# Nanobody design against guanylate kinase from an Acidobacteriota bacterium

Target sequence: MIQHPGNVFVVSAPSGTGKSTLSQRLIERVPDLVFSTSVTTRPPRTGEVDGQDYFFVDDAKFDAMVRAGDFVEWVQVYERRYGTSRPWLEEVLASGKDVLLDIETTGALNIRRAIPDAVMIFILPPSAEALEGRLRGRGKDSEEQVRLRLQHARHEMDLYHAYDFLIVNDDLERAYRQFESVIWATRARKERMLGAAQAILGGFPKG

Starting nanobody, numbered sequentially along the chain: EVQLVESGGGVVQPGGSLRLSCVASRITLKGSLTAWYRQTPGNQRDWLATIFNDDSTKYADSVKGRFTVSRDNAKNTVYLQMNSLRPEDTALYYCRDGNRDYWGQGTLVTVSS

Modelled complex:
Amino acid sequence: MIQHPGNVFVVSAPSGTGKSTLSQRLIERVPDLVFSTSVTTRPPRTGEVDGQDYFFVDDAKFDAMVRAGDFVEWVQVYERRYGTSRPWLEEVLASGKDVLLDIETTGALNIRRAIPDAVMIFILPPSAEALEGRLRGRGKDSEEQVRLRLQHARHEMDLYHAYDFLIVNDDLERAYRQFESVIWATRARKERMLGAAQAILGGFPKG
Amino acid sequence: EVQLVESGGGVVQPGGSLRLSCVASRITLKGSLTAWYRQTPGNQRDWLATIFNDDSTKYADSVKGRFTVSRDNAKNTVYLQMNSLRPEDTALYYCRDGNRDYWGQGTLVTVSS
């Protein structure tokens, strides 16, 4: 039997790069890879499902979790807070499953500090023009709003130096193959496989 | 307010069986990690069993083969079926939502002749 603590994978990308499509495909196809659903103080919106879209809590509970050290990372966005549950993450990893965290760049840096061996993946659009085309295709933003979104994307992409892998999503199938390959390669790292190797060697005669 | 409520505890003779229930209100247990713990006086809580969001399970060596954790999403309930009970299983039993760190109040199980 081969049982090792799971790995943490962090994926970040500017809005409009296809990150959610790639991530959903990865979760559907790669066994023993669990998507991290955030804890939030935001009230559920119509159609949102507790335990699926978010784990909803009130402010008092979120505060209690902060005091107890129950977040690996958390952020405040306007008046709402979002975080990654430490007790949940630790139990899933201890079961030997890997976890995929979909986190914006600031939260990703916090994860790196908390979990130094987390594998950090940044997904890039193929060009500024391609991302602009995607944002304009939504049809709801003014020229000024599109420009601001592109500026924000530029700032986010400036943090790619802190990531371990960069994947350009210019072709979905190739980008997915690269993304999936990072997961499988990490699972085969020597450090993860030491127990299996030692068990196999134990079956061979000494001397 | 959010509550996890354990029930099903009681007094049973060695070799007997009990089924504990953990019912959640104001939160949904489907998709969450739920775990069972027990505690004897003066000791830390001991982990017993976990059911994950995909219904896979893990057990502590001390209870493997005797205890079974399961979930009924329609009733928003997680169960702990305890068979072949021993006097050392006497404890206060708790359920926990690991995603949000909610704990129940506990249900007492006493195994005595």

All structures and binding outcomes here were computed, and none was measured.

## CDR1 and the opposing helix and loop

According to the prediction, the L33Y candidate bound far worse than the starting design. Leu33 in CDR1 had packed against the target's helical Trp88 and Glu91. With tyrosine there, no reliable pose emerged, perhaps because the larger ring did not fit these surroundings.

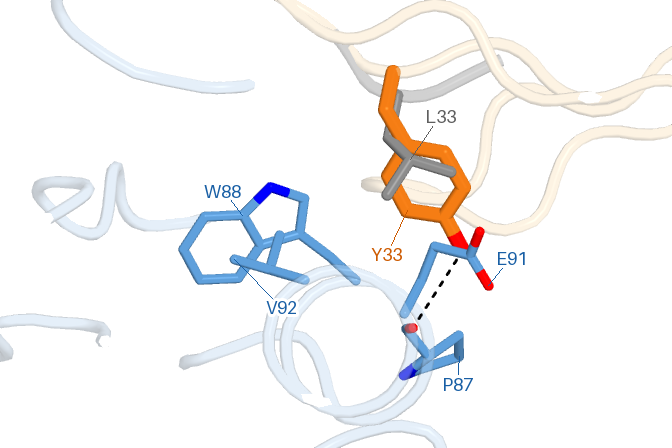
L33Y near target Trp88 and Glu91, with the old side chain gray, the new one orange and target residues blue. Dashes in these pictures mark polar contacts in a single prediction; the text goes by what most predictions agree on, which may be fewer bonds.

G31F with L33S greatly weakened predicted binding and left the pose uncertain. Gly31 in CDR1 had only grazed target Gly51 and Phe55. Serine probably offered Trp88 less nonpolar surface than leucine, but the paired swaps could not be judged separately.

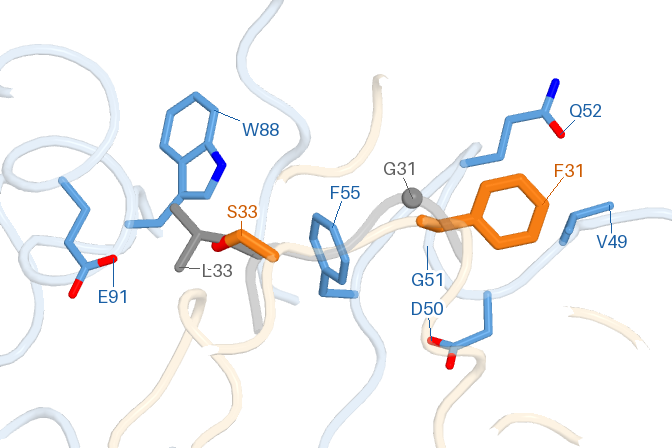
G31F and L33S, overlaid on the earlier pose near target Gly51, Phe55, Trp88 and Glu91.

## Polar contacts across the CDRs

Predicted affinity for D54Y with D101Y fell far below the running best. Asp54 in CDR2 had formed a salt bridge with target Lys97, which tyrosine cannot reproduce. Asp101 in CDR3 had made a backbone hydrogen bond to target Lys61 while lying against the like-charged Asp70. The candidate had no dependable pose.

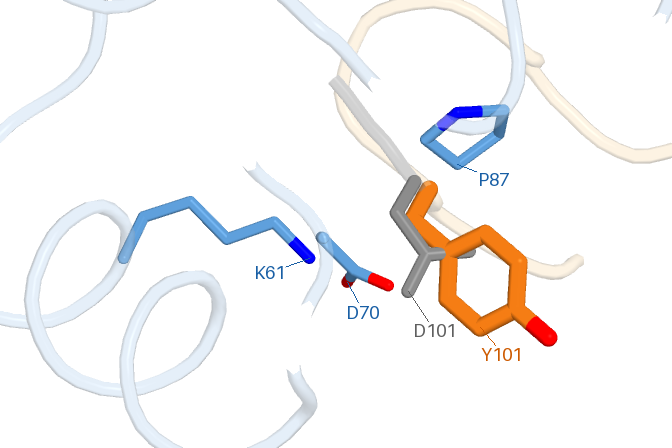
D101Y near target Lys61, Asp70 and Pro87.

The candidate carrying S32T, L33N, D54E and R100H was predicted to bind far worse, and could not be placed confidently. Ser32 had merely brushed target Phe55, but Arg100 in CDR3 had paired with target Asp50 and packed on Phe55 and Val57. Histidine, shorter and mostly neutral, seemed a poor substitute, although the Leu33 and Asp54 contacts were also at stake.

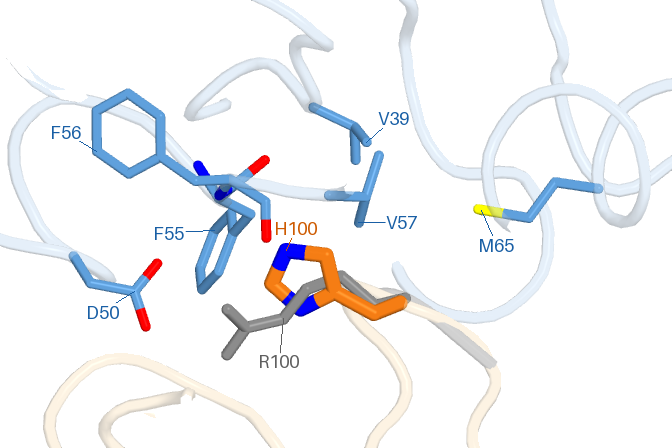
R100H, overlaid on the earlier pose near target Asp50, Phe55 and Val57.

G31L with N53D sharply weakened modelled binding, leaving no credible pose. Gly31 had hardly met the target and Asn53 in CDR2 had no stable partner, so the old contacts did not explain the decline.

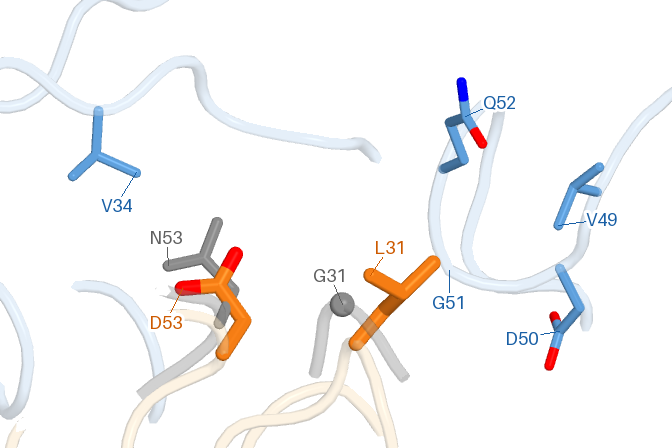
G31L and N53D, with target Val49, Asp50, Gly51 and Gln52.

For T28I with D54E, expected affinity dropped steeply and the pose was unresolved. Thr28 in CDR1 had made a backbone hydrogen bond to target Asp50, and Asp54 had paired with Lys97. Both swaps could in principle have preserved those interactions, so the cause was unclear.

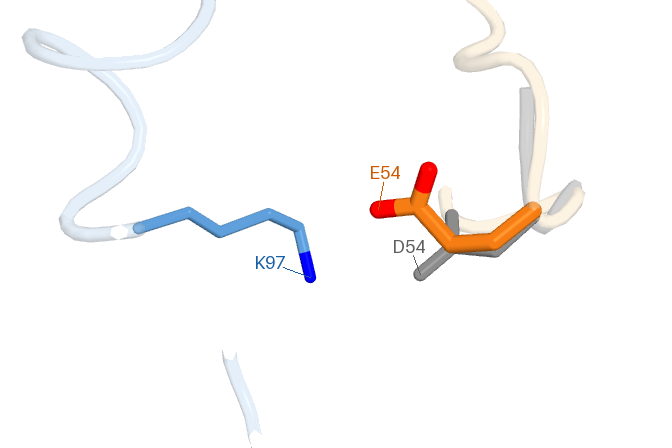
D54E, overlaid on the earlier pose near target Lys97.

According to the prediction, G98I with D101N bound far better and became the running best. In CDR3, Gly98 had made backbone hydrogen bonds to target Ser85 and Trp88; isoleucine instead packed against Pro87, Trp88 and Glu91, while the binder's Arg96 lost its packing on Pro87. Asn101 kept the backbone bond to Lys61 and hydrogen-bonded to Asp70, where aspartate had brought like charges together. Added packing and relieved repulsion were both plausible contributors.

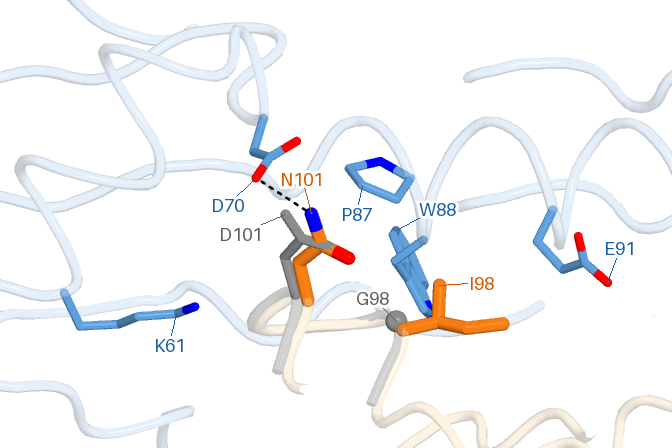
G98I and D101N near target Lys61, Asp70, Pro87, Trp88 and Glu91.

## CDR2 beside Ser95 and Lys97

D54E alone greatly weakened predicted binding. Glutamate still formed the salt bridge with target Lys97, so the contacts did not account for the loss. Its extra length and flexibility may have suited the site less well.

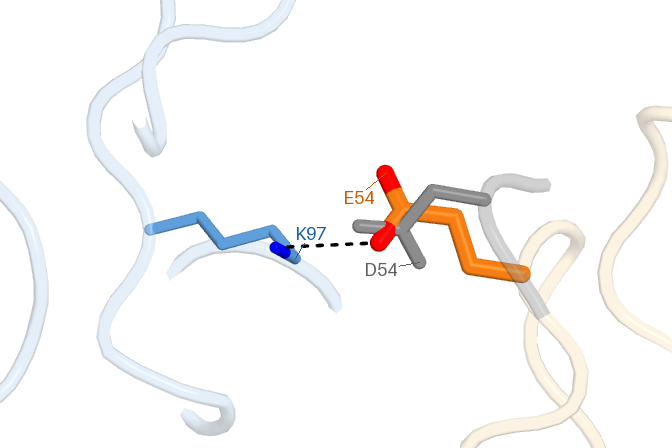
D54E beside target Lys97.

Computed affinity for F52L showed a large decline from the running best. Phe52 in CDR2 had lain against target Glu91, Val92 and Ser95, whereas leucine packed on Lys97 instead. In this background, the ring apparently supplied useful coverage of the helix.

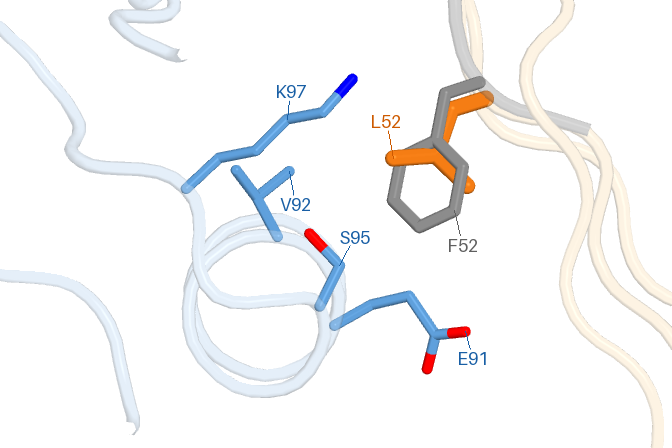
F52L near target Glu91, Val92, Ser95 and Lys97.

## CDR3 against Phe55 and Trp88

The N99P candidate was predicted to bind better and became the running best. Like asparagine, proline packed on target Phe55 and Trp88 and kept a backbone hydrogen bond to Ser85. Elsewhere, the binder's Phe52 lost its packing on Val92, and Ile98 its packing on Trp88. The gain therefore may have come from a stiffer CDR3 or a less polar side chain against the aromatic rings.

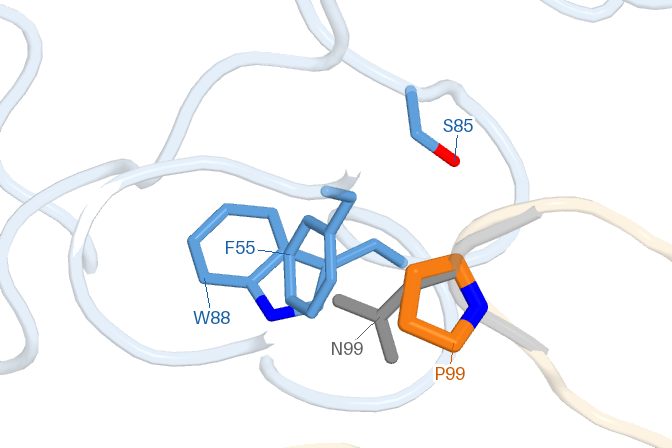
N99P near target Phe55, Ser85 and Trp88.

P99Y with N101H weakened modelled binding severely, and no trustworthy pose remained. Pro99 had nestled against target Phe55 and Trp88, and Asn101 had bonded to Lys61 and Asp70. The larger side chains may have crowded these sites or changed the loop's shape.

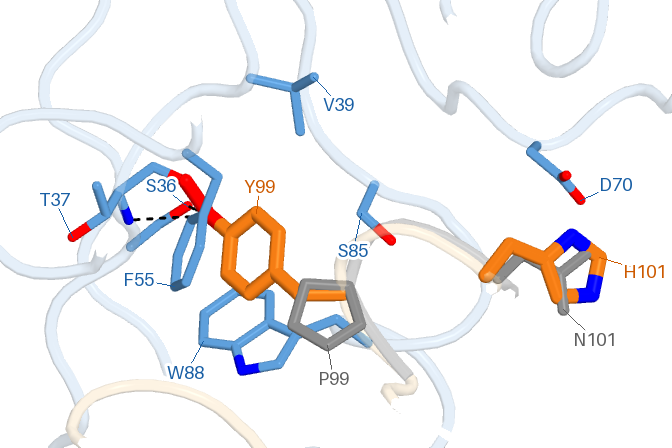
P99Y and N101H near target Phe55, Asp70, Ser85 and Trp88.

## The Val49–Gln52 loop and the Trp88 helix

Predicted affinity for G31Y, L33Y, F52L and Y102H together improved on the running best, and all four were carried forward. Tyr31 reached target Val49, Gly51 and Gln52, a loop that glycine had only skimmed. Tyr33 packed on Trp88 and Val92, where leucine had met Trp88 and Glu91, and Leu52 kept only faint contact with Glu91 and Ser95. His102 in CDR3 added a hydrogen bond to the packing Tyr102 had made on Lys61.

Target Glu91 also traded its contacts with the binder's Thr50 for a salt bridge with the binder's Lys58, which left Ser95. The binder's Glu1 came near the like-charged target Asp58. No swap could be credited individually, but L33Y and F52L had each fared far worse alone in earlier backgrounds. Possibly the smaller residue at 52 made room for the ring at 33.

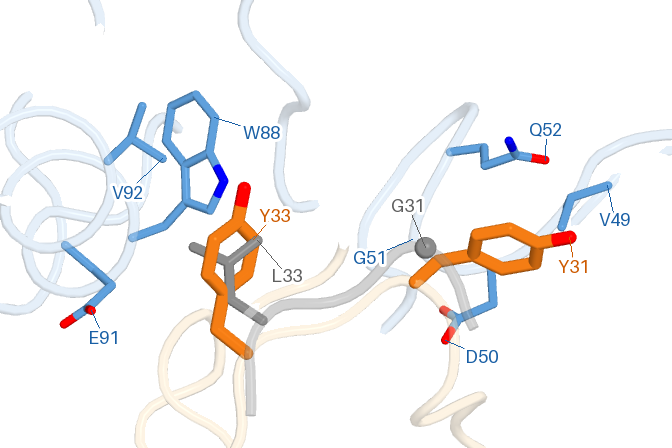
L33Y and G31Y near target Val49, Gly51, Gln52, Trp88 and Val92.

According to the prediction, Y31G, Y33F, I98F and P99N together bound far worse, without a convincing pose. The swaps removed the ring that had met the target's Val49–Gln52 loop, took the hydroxyl off Tyr33, enlarged the residue against Pro87 and reversed the earlier proline gain. Any of these could have contributed.

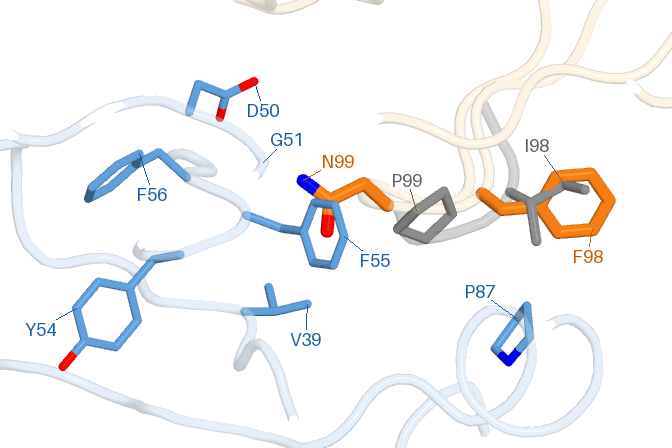
P99N and I98F, overlaid on the earlier pose near target Asp50, Phe55 and Pro87.

Y31H with R96M greatly weakened expected binding and left the pose in doubt. Histidine offered the target's Val49–Gln52 loop a smaller, more polar ring. Arg96 in CDR3 had only grazed target Pro87, though its charge might have mattered indirectly.

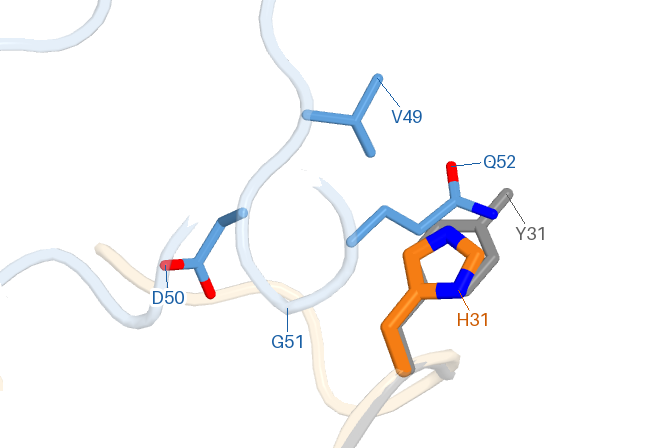
Y31H, overlaid on the earlier pose near target Val49, Gly51 and Gln52.

Modelled affinity for Y31R, L52F, D54N and N101H fell far below the running best. Arg31 kept the loop packing and added a hydrogen bond to target Gln52, Phe52 packed on Glu91 and Ser95, and His101 retained the bonds to Lys61 and Asp70 but not the packing on Pro87. The binder's Tyr33 and Thr50 also gained contacts. However, Asn54 had no steady partner in place of Lys97, and the binder's Lys58 no longer paired with Glu91. The lost salt bridges may have outweighed the additions.

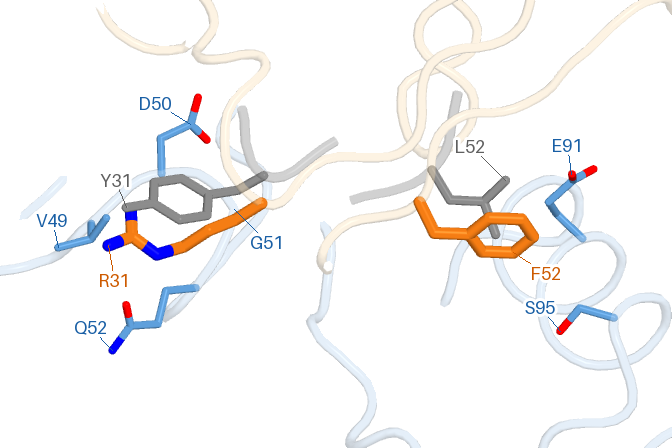
Y31R and L52F near target Val49, Gly51, Gln52, Glu91 and Ser95.

The Y31I candidate was predicted to bind worse than the running best. Isoleucine made no lasting contact where tyrosine had covered target Val49, Gly51 and Gln52. The binder's Thr28 also lost its backbone bond to Asp50, although Thr50 gained packing on Glu91. A short, branched side chain apparently lacked the reach for this loop.

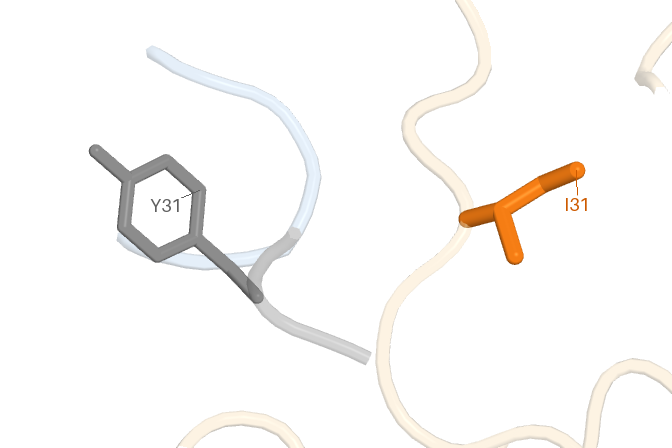
Y31I, with the old binder overlaid on the new pose and no target residue close enough to draw.

Y31F, Y33W, I98F and R100K together greatly weakened predicted binding and gave no reliable pose. Position 31 lost its hydroxyl, while positions 33 and 98 grew bulkier against the target's Trp88 helix. Lysine kept the charge that had paired with Asp50, but lacked arginine's flat guanidinium group, which may have helped packing on Phe55 and Val57. The effects could not be separated.

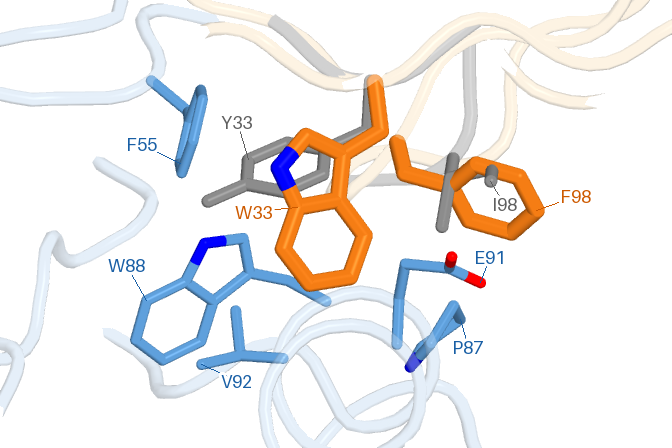
Y33W and I98F, overlaid on the earlier pose near target Phe55, Pro87, Trp88, Glu91 and Val92.

## What the predictions favored

The best design carried G31Y, L33Y, F52L, G98I, N99P, D101N and Y102H. It had a confidently modelled interface and was predicted to bind far better than the start.

Final sequence: EVQLVESGGGVVQPGGSLRLSCVASRITLKYSYTAWYRQTPGNQRDWLATILNDDSTKYADSVKGRFTVSRDNAKNTVYLQMNSLRPEDTALYYCRDIPRNHWGQGTLVTVSS

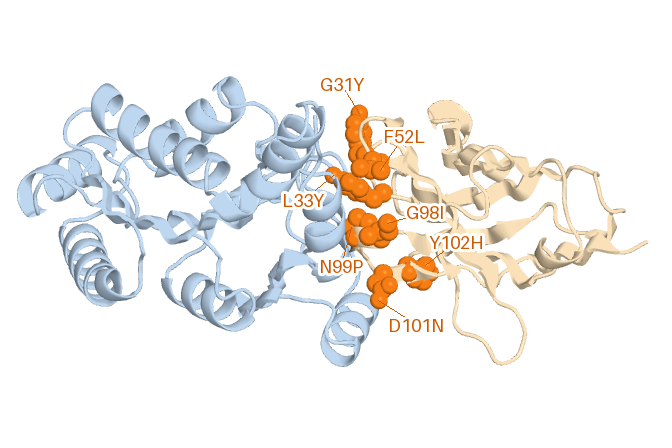
The final complex, with the target pale blue, the binder pale orange and side chains differing from the start as orange spheres.

The predictions favored a CDR3 with compact nonpolar residues, Ile98 against target Pro87 and Glu91 and Pro99 against Phe55 and Trp88. Beyond them, Arg100 paired with target Asp50, neutral Asn101 bonded to Asp70, and His102 bonded to Lys61. In CDR1, they favored tyrosine at 31 to reach the Val49–Gln52 loop, and tyrosine at 33 against Trp88 and Val92, though the latter succeeded only in a combination that included Leu52. In CDR2, Asp54 and Lys58 supplied charges opposite to target Lys97 and Glu91.

The clearest swaps to avoid were glutamate at 54, isoleucine at 31, and L33Y or F52L alone. Aromatic residues at 98, 99 or 101, replacements for Arg100 and neutral residues at 54 also appeared only in candidates predicted to bind far worse, but always alongside other swaps, so those warnings were less certain.